# Antibody substitutions at the interface with the arsenical resistance operon repressor

Target, the arsenical resistance operon repressor: MEQFAQIFKSLSDPIRLRIVMLLQNEGELCVCDLMAVLGLPQSTVSRHLAYLKRNGWVSDRRQGIWMKYRVSSDCSPLCTDLMKSLLRHAAESHEAERDRSSLESFLKAKSRPCQ

Starting antibody Fv, numbered sequentially along each chain: VH: EVQLVESGGGLVQPGGSLRLSCAASGFTFSDYDMNWVRQAPGKGLEWVGEINKKSENYTTHYAESVKGRFTISRDDSKNSLYLQMNSLKTEDTAVYYCARLNGKYEGGYYQNFYFDPWGQGTTVTVSS VL: DIVMTQTPLSLSVTPGQPASISCKSSQSLLYFDGRNYVNWVLQKPGQSPQRLIYEASNRFSGVPDRFSGSGSGTDFTLKISRVEAEDVGVYYCMQVYTTTTFGQGTKLEIK

Predicted structure:
């Protein structure tokens, strides 16, 4: 039961909800991408990513100096079902649409800090 | 003392296969990303590829010149790094080094990135 | 891929004289933290490569202070203030910003 509770707790924060949705939509992002879209300091974004990683929502890989994050392919059935529910309802959210648009603009304009 | 020792080099015909090993000692192998670097006779250093440590899901990356032909793997219980080389070409003739990547993760990226130590190298000759 | 271009490719120096090696990258290696993700390594005759300098200008322990690195962005320089016989070998710059790429190498010889 503790493990299931941690999965739900992962989504009980607006910042973590936005992170998970951005990663699901784009596939793979660095900390700097998330900082730019969310308007948050590196320390805040990294803390939330560490939390999501510890609880099985995201995985990472290193390429060069960059840590890249994605929604974990080994996400539990509960995690998968919660993600489906979140995405279905997010199409109705103005905040999610703003985040998606902001990320799109940022990725078009960025030079190369997070390759 | 921290050491890396390559083995498994030899003579092989074009189109053949060879498996190199790198034995690590003197450090906690599972905590480090590992790399292969090669040097053709009379030429400079060329990065071959890498395998990330366990906490980074053992992810691999390869130079374009070897992608699809070479496979990097590791066995943390044996402190060993491997390079499986298939479909070998004469251009793959080189001394092959393994190298430990050092780095400190901080703030969404790595700092203090460098290779240390390097192994002594093992020679691969691809010739008909 | 980030291309690293070294000049000169060969250098012949009288002992006690200075030496300077240039390395240019096809993309900036400077990150927001003020660090340049370029390293220098030395390969002495018959040996494997060994570390010299990381992040453009930081000498590793055991590297003589006659070695110095400088530069930022795309232009980097390795200097040896007074070349000694033990400095013979091939010097490589390398980038670690995205994957890893080496320069062509600069062979240093004593006259």
């Amino acid at each position: 039961m503790e493990q299931f509770a941690q999965i739900f707790k992962s989504l009980s924060d607006p910042i973590r909800l936005r992170i998970v949705m951005l990663l699901q939509n784009e596939g793979e992002l660095c900390v700097c991408d998330l900082m730019a879209v969310l308007g948050l300091p590196q320390s805040t974004v990294s803390r939330h990513l560490a939390y999501l990683k510890r609880n099985g929502w995201v995985s990472d890989r290193r390429q060069g100096i960059w840590m890249k994050y994605r929604v974990s392919s080994d996400c539990s059935p509960l995690c998968t079902d919660l993600m489906k529910s979140l995405l279905r309802h997010a199409a109705e959210s103005h905040e999610a649409e703003r985040d998606r648009s902001s990320l799109e603009s940022f990725l078009k304009a960025k030079s190369r800090p997070c390759q | 003392e921290v050491q890396l020792v390559e083995s498994g080099g030899g003579l092989v015909q074009p189109g053949g296969s060879l498996r190199l090993s790198c034995a690590a000692s003197g450090f906690t192998f599972s905590d480090y990303d590992m790399n292969w670097v090669r040097q053709a006779p009379g030429k400079g250093l060329e990065w071959v590829g890498e395998i990330n440590k366990k906490s980074e899901n053992y992810t691999t990356h390869y130079a374009e010149s070897v992608k699809g032909r070479f496979t990097i793997s590791r066995d943390d219980s044996k402190n060993s790094l491997y390079l499986q080389m298939n479909s070998l070409k004469t251009e793959d003739t080189a001394v092959y080094y393994c190298a430990r990547l050092n780095g400190k993760y901080e703030g969404g990226y790595y700092q203090n990135f460098y290779f240390d130590p390097w192994g002594q190298g093992t020679t691969v000759t691809v010739s008909s | 891929d980030i291309v690293m271009t070294q000049t000169p490719l060969s250098l012949s120096v009288t002992p006690g004289q200075p030496a300077s090696i240039s390395c240019k990258s096809s993309q900036s290696l400077l990150y927001f933290d003020g660090r340049n993700y370029v390293n220098w390594v030395l390969q002495k005759p018959g040996q494997s490569p060994q570390r010299l300098i990381y992040e453009a200008s930081n000498r590793f322990s055991g590297v003589p202070d006659r070695f110095s690195g400088s530069g930022s962005g795309t232009d980097f320089t390795l200097k040896i203030s007074r070349v000694e016989a033990e400095d013979v070998g091939v010097y490589y710059c390398m980038q670690v910003y995205t994957t890893t790429t080496f320069g062509q190498g600069t062979k240093l010889e004593i006259k």

All structures and binding changes here were computed rather than measured, and reflect how a structure prediction model rated each variant's interface.

## CDR-H1 and CDR-H2 around target R62

The first variant carried VH D33→V in CDR-H1, replacing an aspartate that formed a salt bridge with R62, on a strand of the target. It underperformed in silico, and the starting design remained the template for further substitutions. The model could not place the variant reliably, but the likely cost was the charge, since valine offers an arginine neither an ion pair nor a side-chain hydrogen bond.

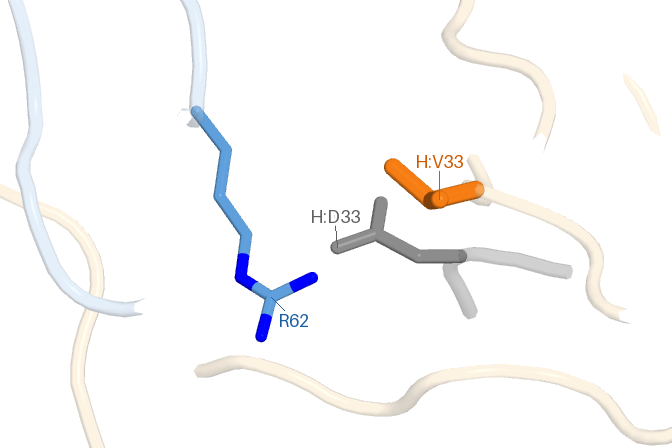
VH D33→V beside target R62, with the old side chain in gray, the new one in orange and the target in blue. Each close-up shows one of several predicted models, with close polar atoms joined by dashes; some don't hold up in repeat predictions, and the text doesn't count them.

VH E56→H, in CDR-H2, replaced a glutamate that also formed a salt bridge with target R62 and lay against both R62 and M67. The substitution was expected to enhance affinity and entered the template. Histidine kept the contact with target M67 and exchanged the salt bridge for a hydrogen bond to target D60. With VH D33 and VH E50 already paired with the arginine, another acid may have been worth less than a side chain compatible with the nearby aspartate.

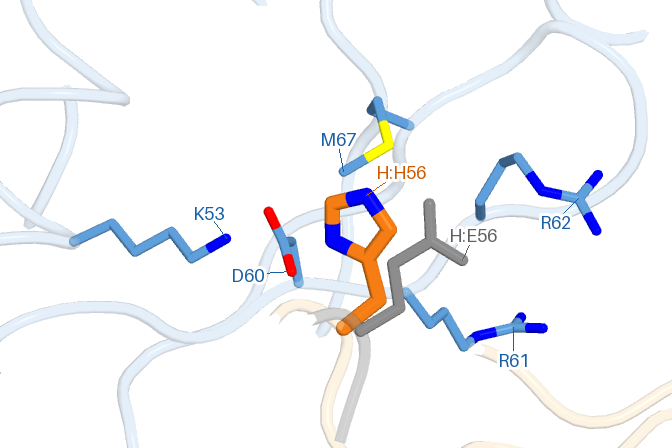
VH E56→H with target D60, R62 and M67.

## The VL loops near target Q115 and W66

In CDR-L1, VL F32→R changed a phenylalanine that only grazed Q115, the target's last residue. This variant outperformed the template in silico and took its place. The arginine rested against target Q115 and hydrogen-bonded to its backbone. A long, flexible hydrogen-bond donor probably suited the polar chain end better than a nonpolar ring, although a backbone hydrogen bond between VL Y97 and target W66 was lost.

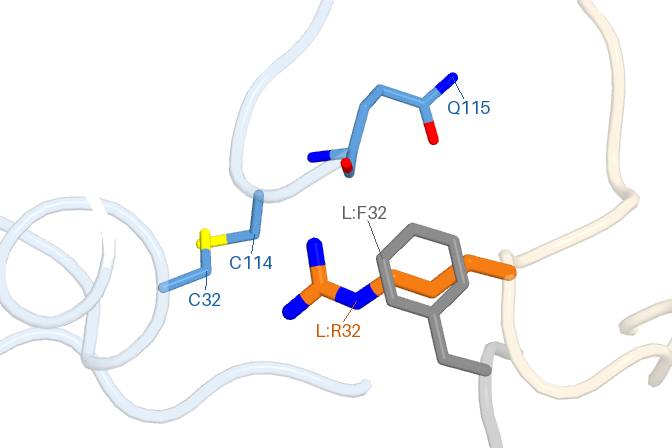
VL F32→R with target C32, C114 and Q115.

VL T98→M lengthened a CDR-L3 side chain that sat against target W66. It was expected to reduce affinity sharply and was set aside. No dependable pose emerged, so the cause was uncertain. Methionine may have been too long for the site, or the loop may have relied on threonine's hydroxyl and branched shape.

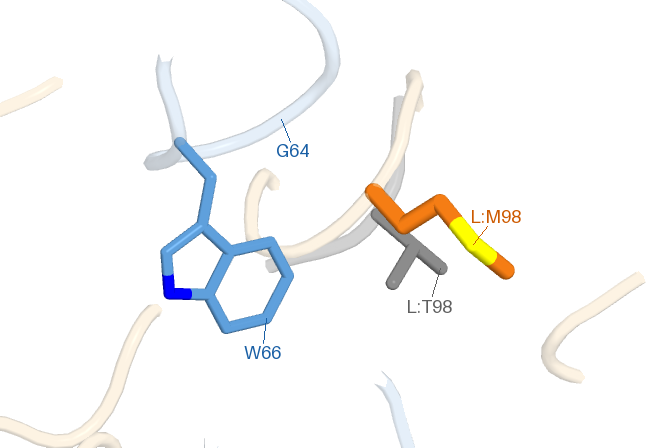
VL T98→M overlaid on the template's pose, with target G64 and W66.

## CDR-H2 along target K53 and D60

VH N57→K replaced an asparagine that hydrogen-bonded to the backbone of target D60. Predicted affinity was essentially unchanged, and the template kept asparagine. The lysine lay along target S59 and formed a salt bridge with target D74. Hydrogen bonds also appeared from VH Y105, VL V96 and VL Y97 to target Y69, I65 and W66, respectively. These additions may only have offset the lost bond and the cost of immobilizing a lysine, a reminder that extra contacts need not improve a prediction.

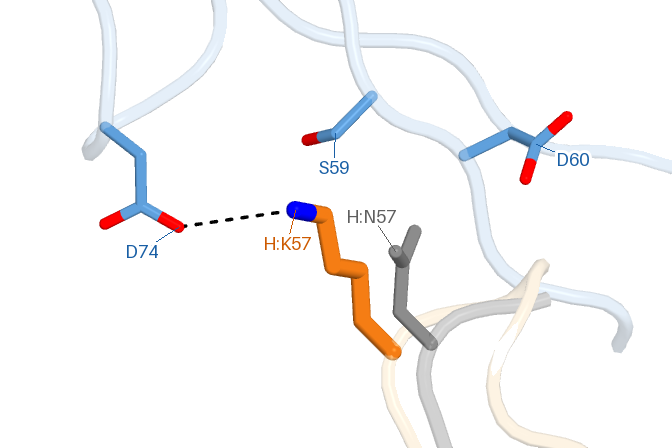
VH N57→K with target S59, D60 and D74.

VH S55→V altered a serine whose backbone hydrogen-bonded to K53, on a target helix. The variant underperformed by a wide margin in silico and was dropped. Valine retained that bond, so the contacts did not explain the result. One possibility is that its branched side chain was less suited to the loop's conformation than a small, polar serine.

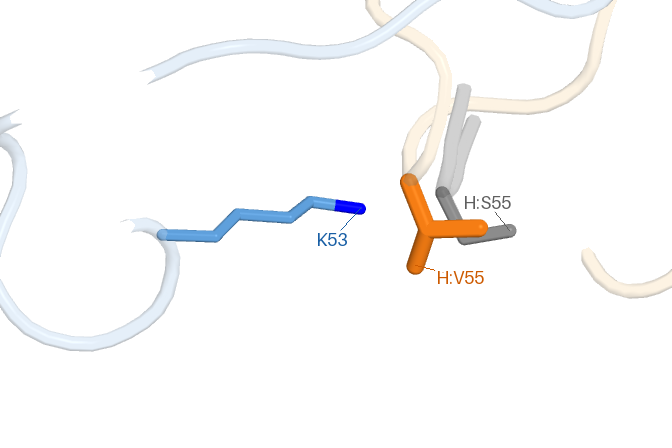
VH S55→V beside target K53.

VH H56→K exchanged the histidine that bonded to target D60 and touched target M67. A large reduction in affinity was predicted, and histidine stayed. The model found no convincing arrangement for the complex. Although lysine could in principle pair with the aspartate, target K53, R61 and R62 were also nearby, and they may have repelled a full positive charge while tolerating a mostly neutral histidine.

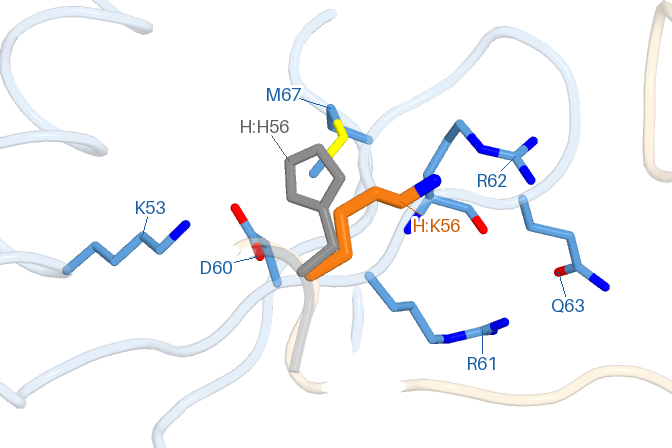
VH H56→K overlaid on the template's pose, with target K53, D60, R61, R62 and M67.

## Around target I65, W66 and M67

VL Y37→S, in CDR-L1, replaced a tyrosine that packed against target I65. It was expected to reduce affinity and was not kept. Serine scarcely reached the isoleucine, and VL Y31 lost its contact with target Q115, though VL Y97 regained its backbone bond to target W66. Both side chains carry a hydroxyl, so the tyrosine's value probably lay in the reach and nonpolar surface of its ring.

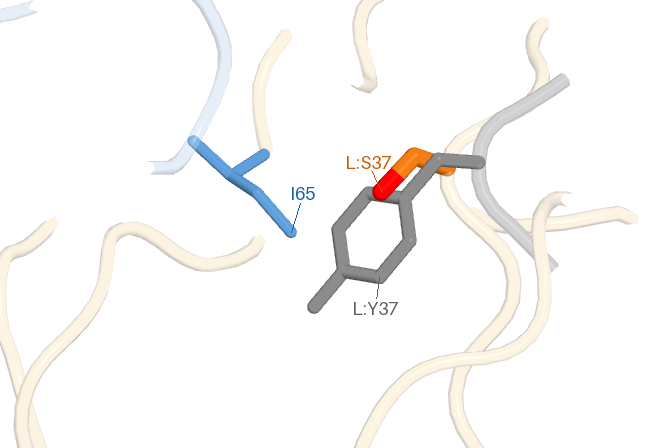
VL Y37→S beside target I65.

With VL T98→L, leucine took the place of the threonine next to target W66. The variant underperformed heavily in silico, leaving the template as it was. Leucine contacted target Q63 instead of W66, and VH Y109 no longer touched target I65. Taken with the methionine result, this suggested that larger hydrophobic side chains fitted poorly here and could disturb packing beyond their own loop.

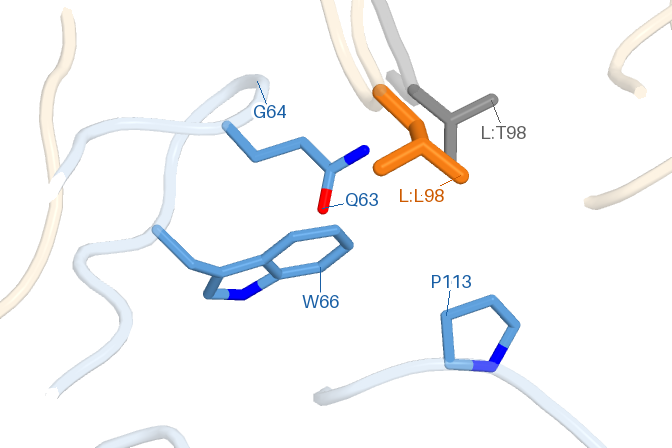
VL T98→L with target Q63, G64, W66 and P113.

VH H56→F put a nonpolar ring in place of the histidine that met target D60 and M67. Affinity was expected to fall, so histidine was again retained. Phenylalanine packed against target D60, R62 and M67, and the backbone bond from VL Y97 to target W66 returned, but the hydrogen bond to the aspartate was gone. Of the residues tried at this position, histidine seemed best able to donate that bond without bringing a full charge.

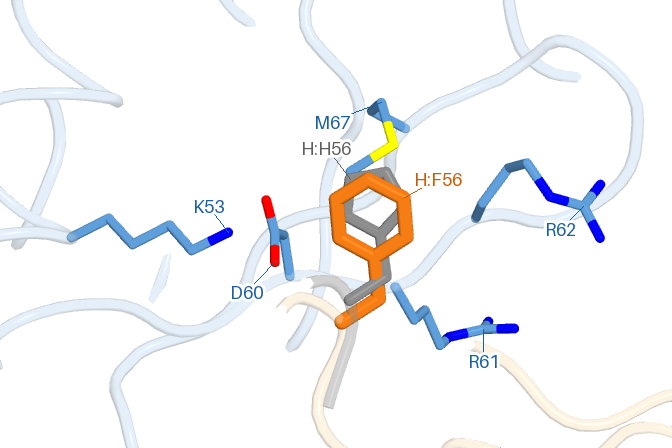
VH H56→F with target D60, R62 and M67.

VL Y97→W enlarged a CDR-L3 tyrosine that touched target I65, W66 and R112, hydrogen-bonded to R112, and paired its backbone with that of I65. The substitution was expected to reduce affinity greatly and was discarded. The resulting pose was too uncertain to interpret. Tryptophan lacks the hydroxyl that probably bonded to the arginine, and its wider ring may have crowded the backbone pairing.

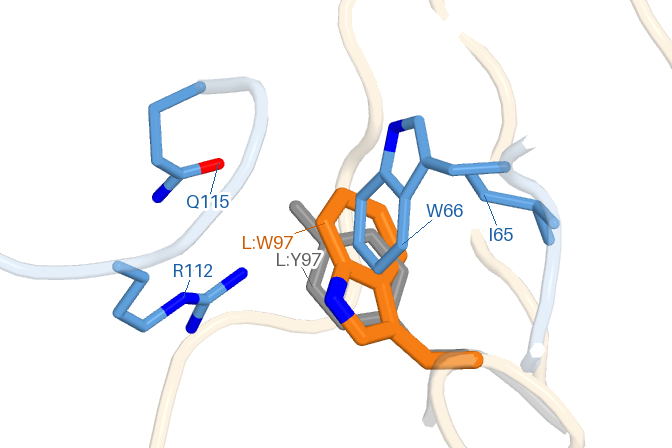
VL Y97→W overlaid on the template's pose, with target I65, W66, R112 and Q115.

## The target's strand and turn from R62 to I65

In CDR-H2, VH N52→W replaced an asparagine that lay against target R62 and hydrogen-bonded to its backbone. This variant fell far below the template in silico and went no further. It yielded no trustworthy pose. A short amide can approach a target's backbone closely, and an indole in the same space would probably have broken the bond and pushed the surfaces apart.

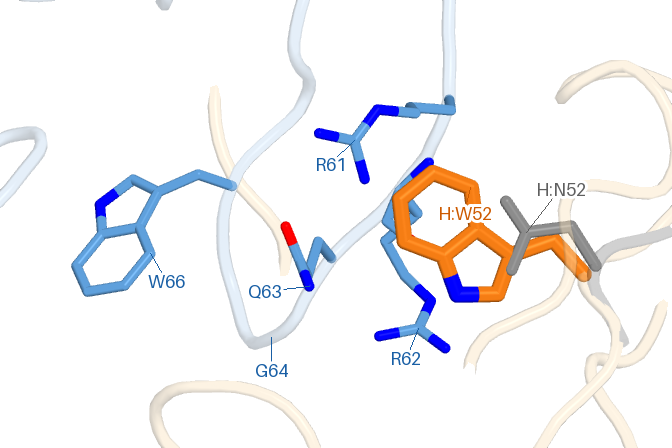
VH N52→W overlaid on the template's pose, with target R61, R62, Q63 and G64.

VH F113→L, in CDR-H3, replaced a phenylalanine that spanned target R62, G64 and I65. The variant outperformed the template in silico and became the new one. Of those target residues, leucine touched only I65, while VL Y97 recovered its backbone bond to target W66. That bond had also returned in variants that did not improve, so it was unlikely to be the whole explanation. The smaller aliphatic side chain may have let the target's turn settle more comfortably while keeping the isoleucine covered.

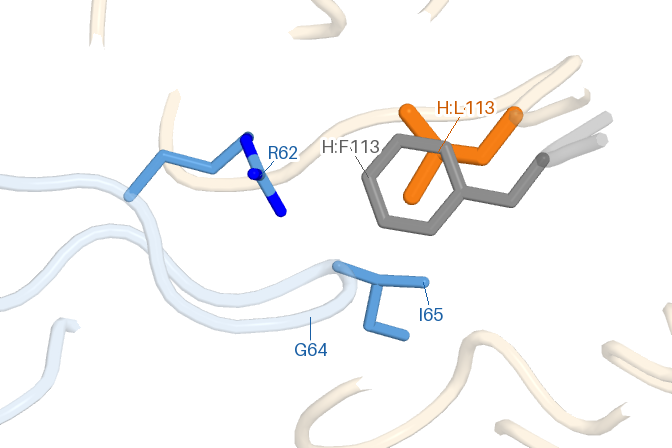
VH F113→L with target R62, G64 and I65.

VL V96→N changed a CDR-L3 residue whose backbone hydrogen-bonded to the backbone of target I65. It performed on a par with the template in silico, and valine was kept. Asparagine preserved the bond, although VH G107 and VH Y109 lost their contacts with target Q42. The position probably tolerated this exchange because it met the target through its main chain.

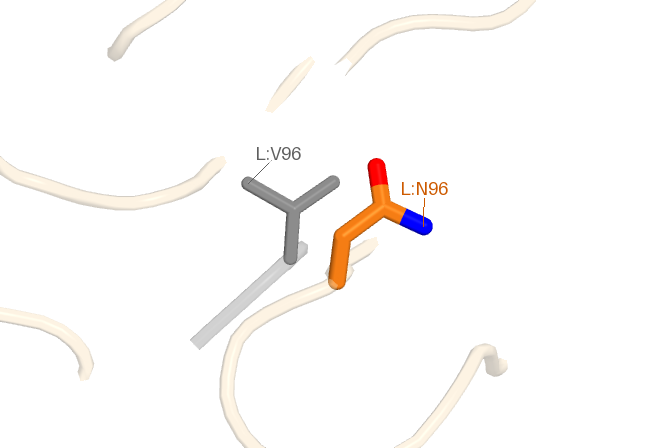
Close-up of VL V96→N.

VH E50→R reversed the charge of a CDR-H2 glutamate that formed a salt bridge with target R62. A steep loss of affinity was predicted, and the glutamate stayed. The model did not settle on a reliable complex. The likeliest reason was that a bulkier, positive side chain now faced the target's arginine, turning attraction into repulsion.

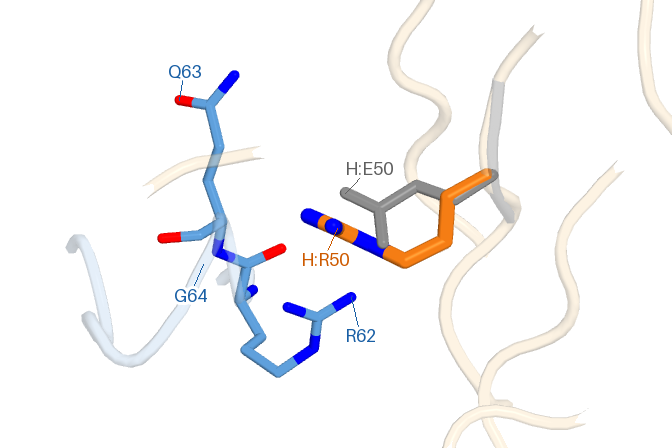
VH E50→R overlaid on the template's pose, with target R62, Q63 and G64.

## The interface as a whole

The highest-ranked design combined VH E56→H, VH F113→L and VL F32→R. It far outperformed the starting design in silico, and its interface was predicted with confidence.

Its sequence: VH: EVQLVESGGGLVQPGGSLRLSCAASGFTFSDYDMNWVRQAPGKGLEWVGEINKKSHNYTTHYAESVKGRFTISRDDSKNSLYLQMNSLKTEDTAVYYCARLNGKYEGGYYQNLYFDPWGQGTTVTVSS VL: DIVMTQTPLSLSVTPGQPASISCKSSQSLLYRDGRNYVNWVLQKPGQSPQRLIYEASNRFSGVPDRFSGSGSGTDFTLKISRVEAEDVGVYYCMQVYTTTTFGQGTKLEIK

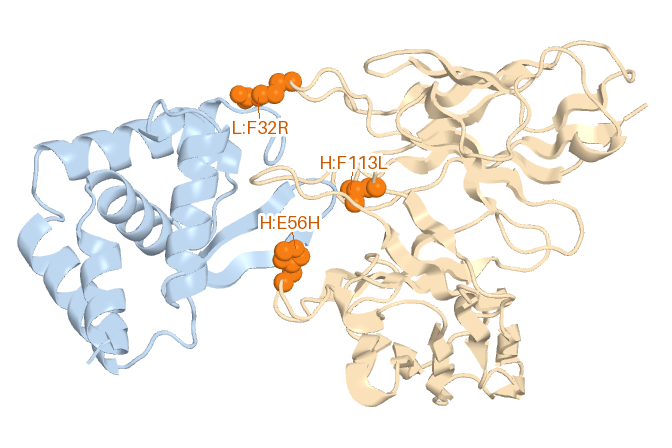
The whole final complex, with the target in pale blue, the antibody in pale orange and the side chains that differ from the start as orange spheres.

The predictions favored a binder centered on the target's strands and turn from D60 to M67. On the polar part of this stretch, they favored acids at VH 33 and VH 50 to pair with target R62, a compact asparagine at VH 52 to reach its backbone, and histidine at VH 56 to bond to target D60 while touching M67.

Around target I65 and W66, they favored closely fitted packing, with tyrosines at VL 37 and VL 97, leucine over phenylalanine at VH 113, and a small threonine at VL 98. Backbone hydrogen bonds from VH Y110, VL V96 and VL Y97 to target I65, and from VH G108 to target M67, completed this core. At the edges, serine was preferred to valine at VH 55 and arginine to phenylalanine at VL 32, although the arginine's contact with target Q115 was not among those of the final model.

The predictions argued against removing or reversing the charges at VH 33 and VH 50, placing lysine or phenylalanine at VH 56, trimming VL 37 to serine, and adding bulk at VH 52, VH 55, VL 97 or VL 98. Side chains matched to the local charge and the available space fared better in silico than those that simply offered more surface.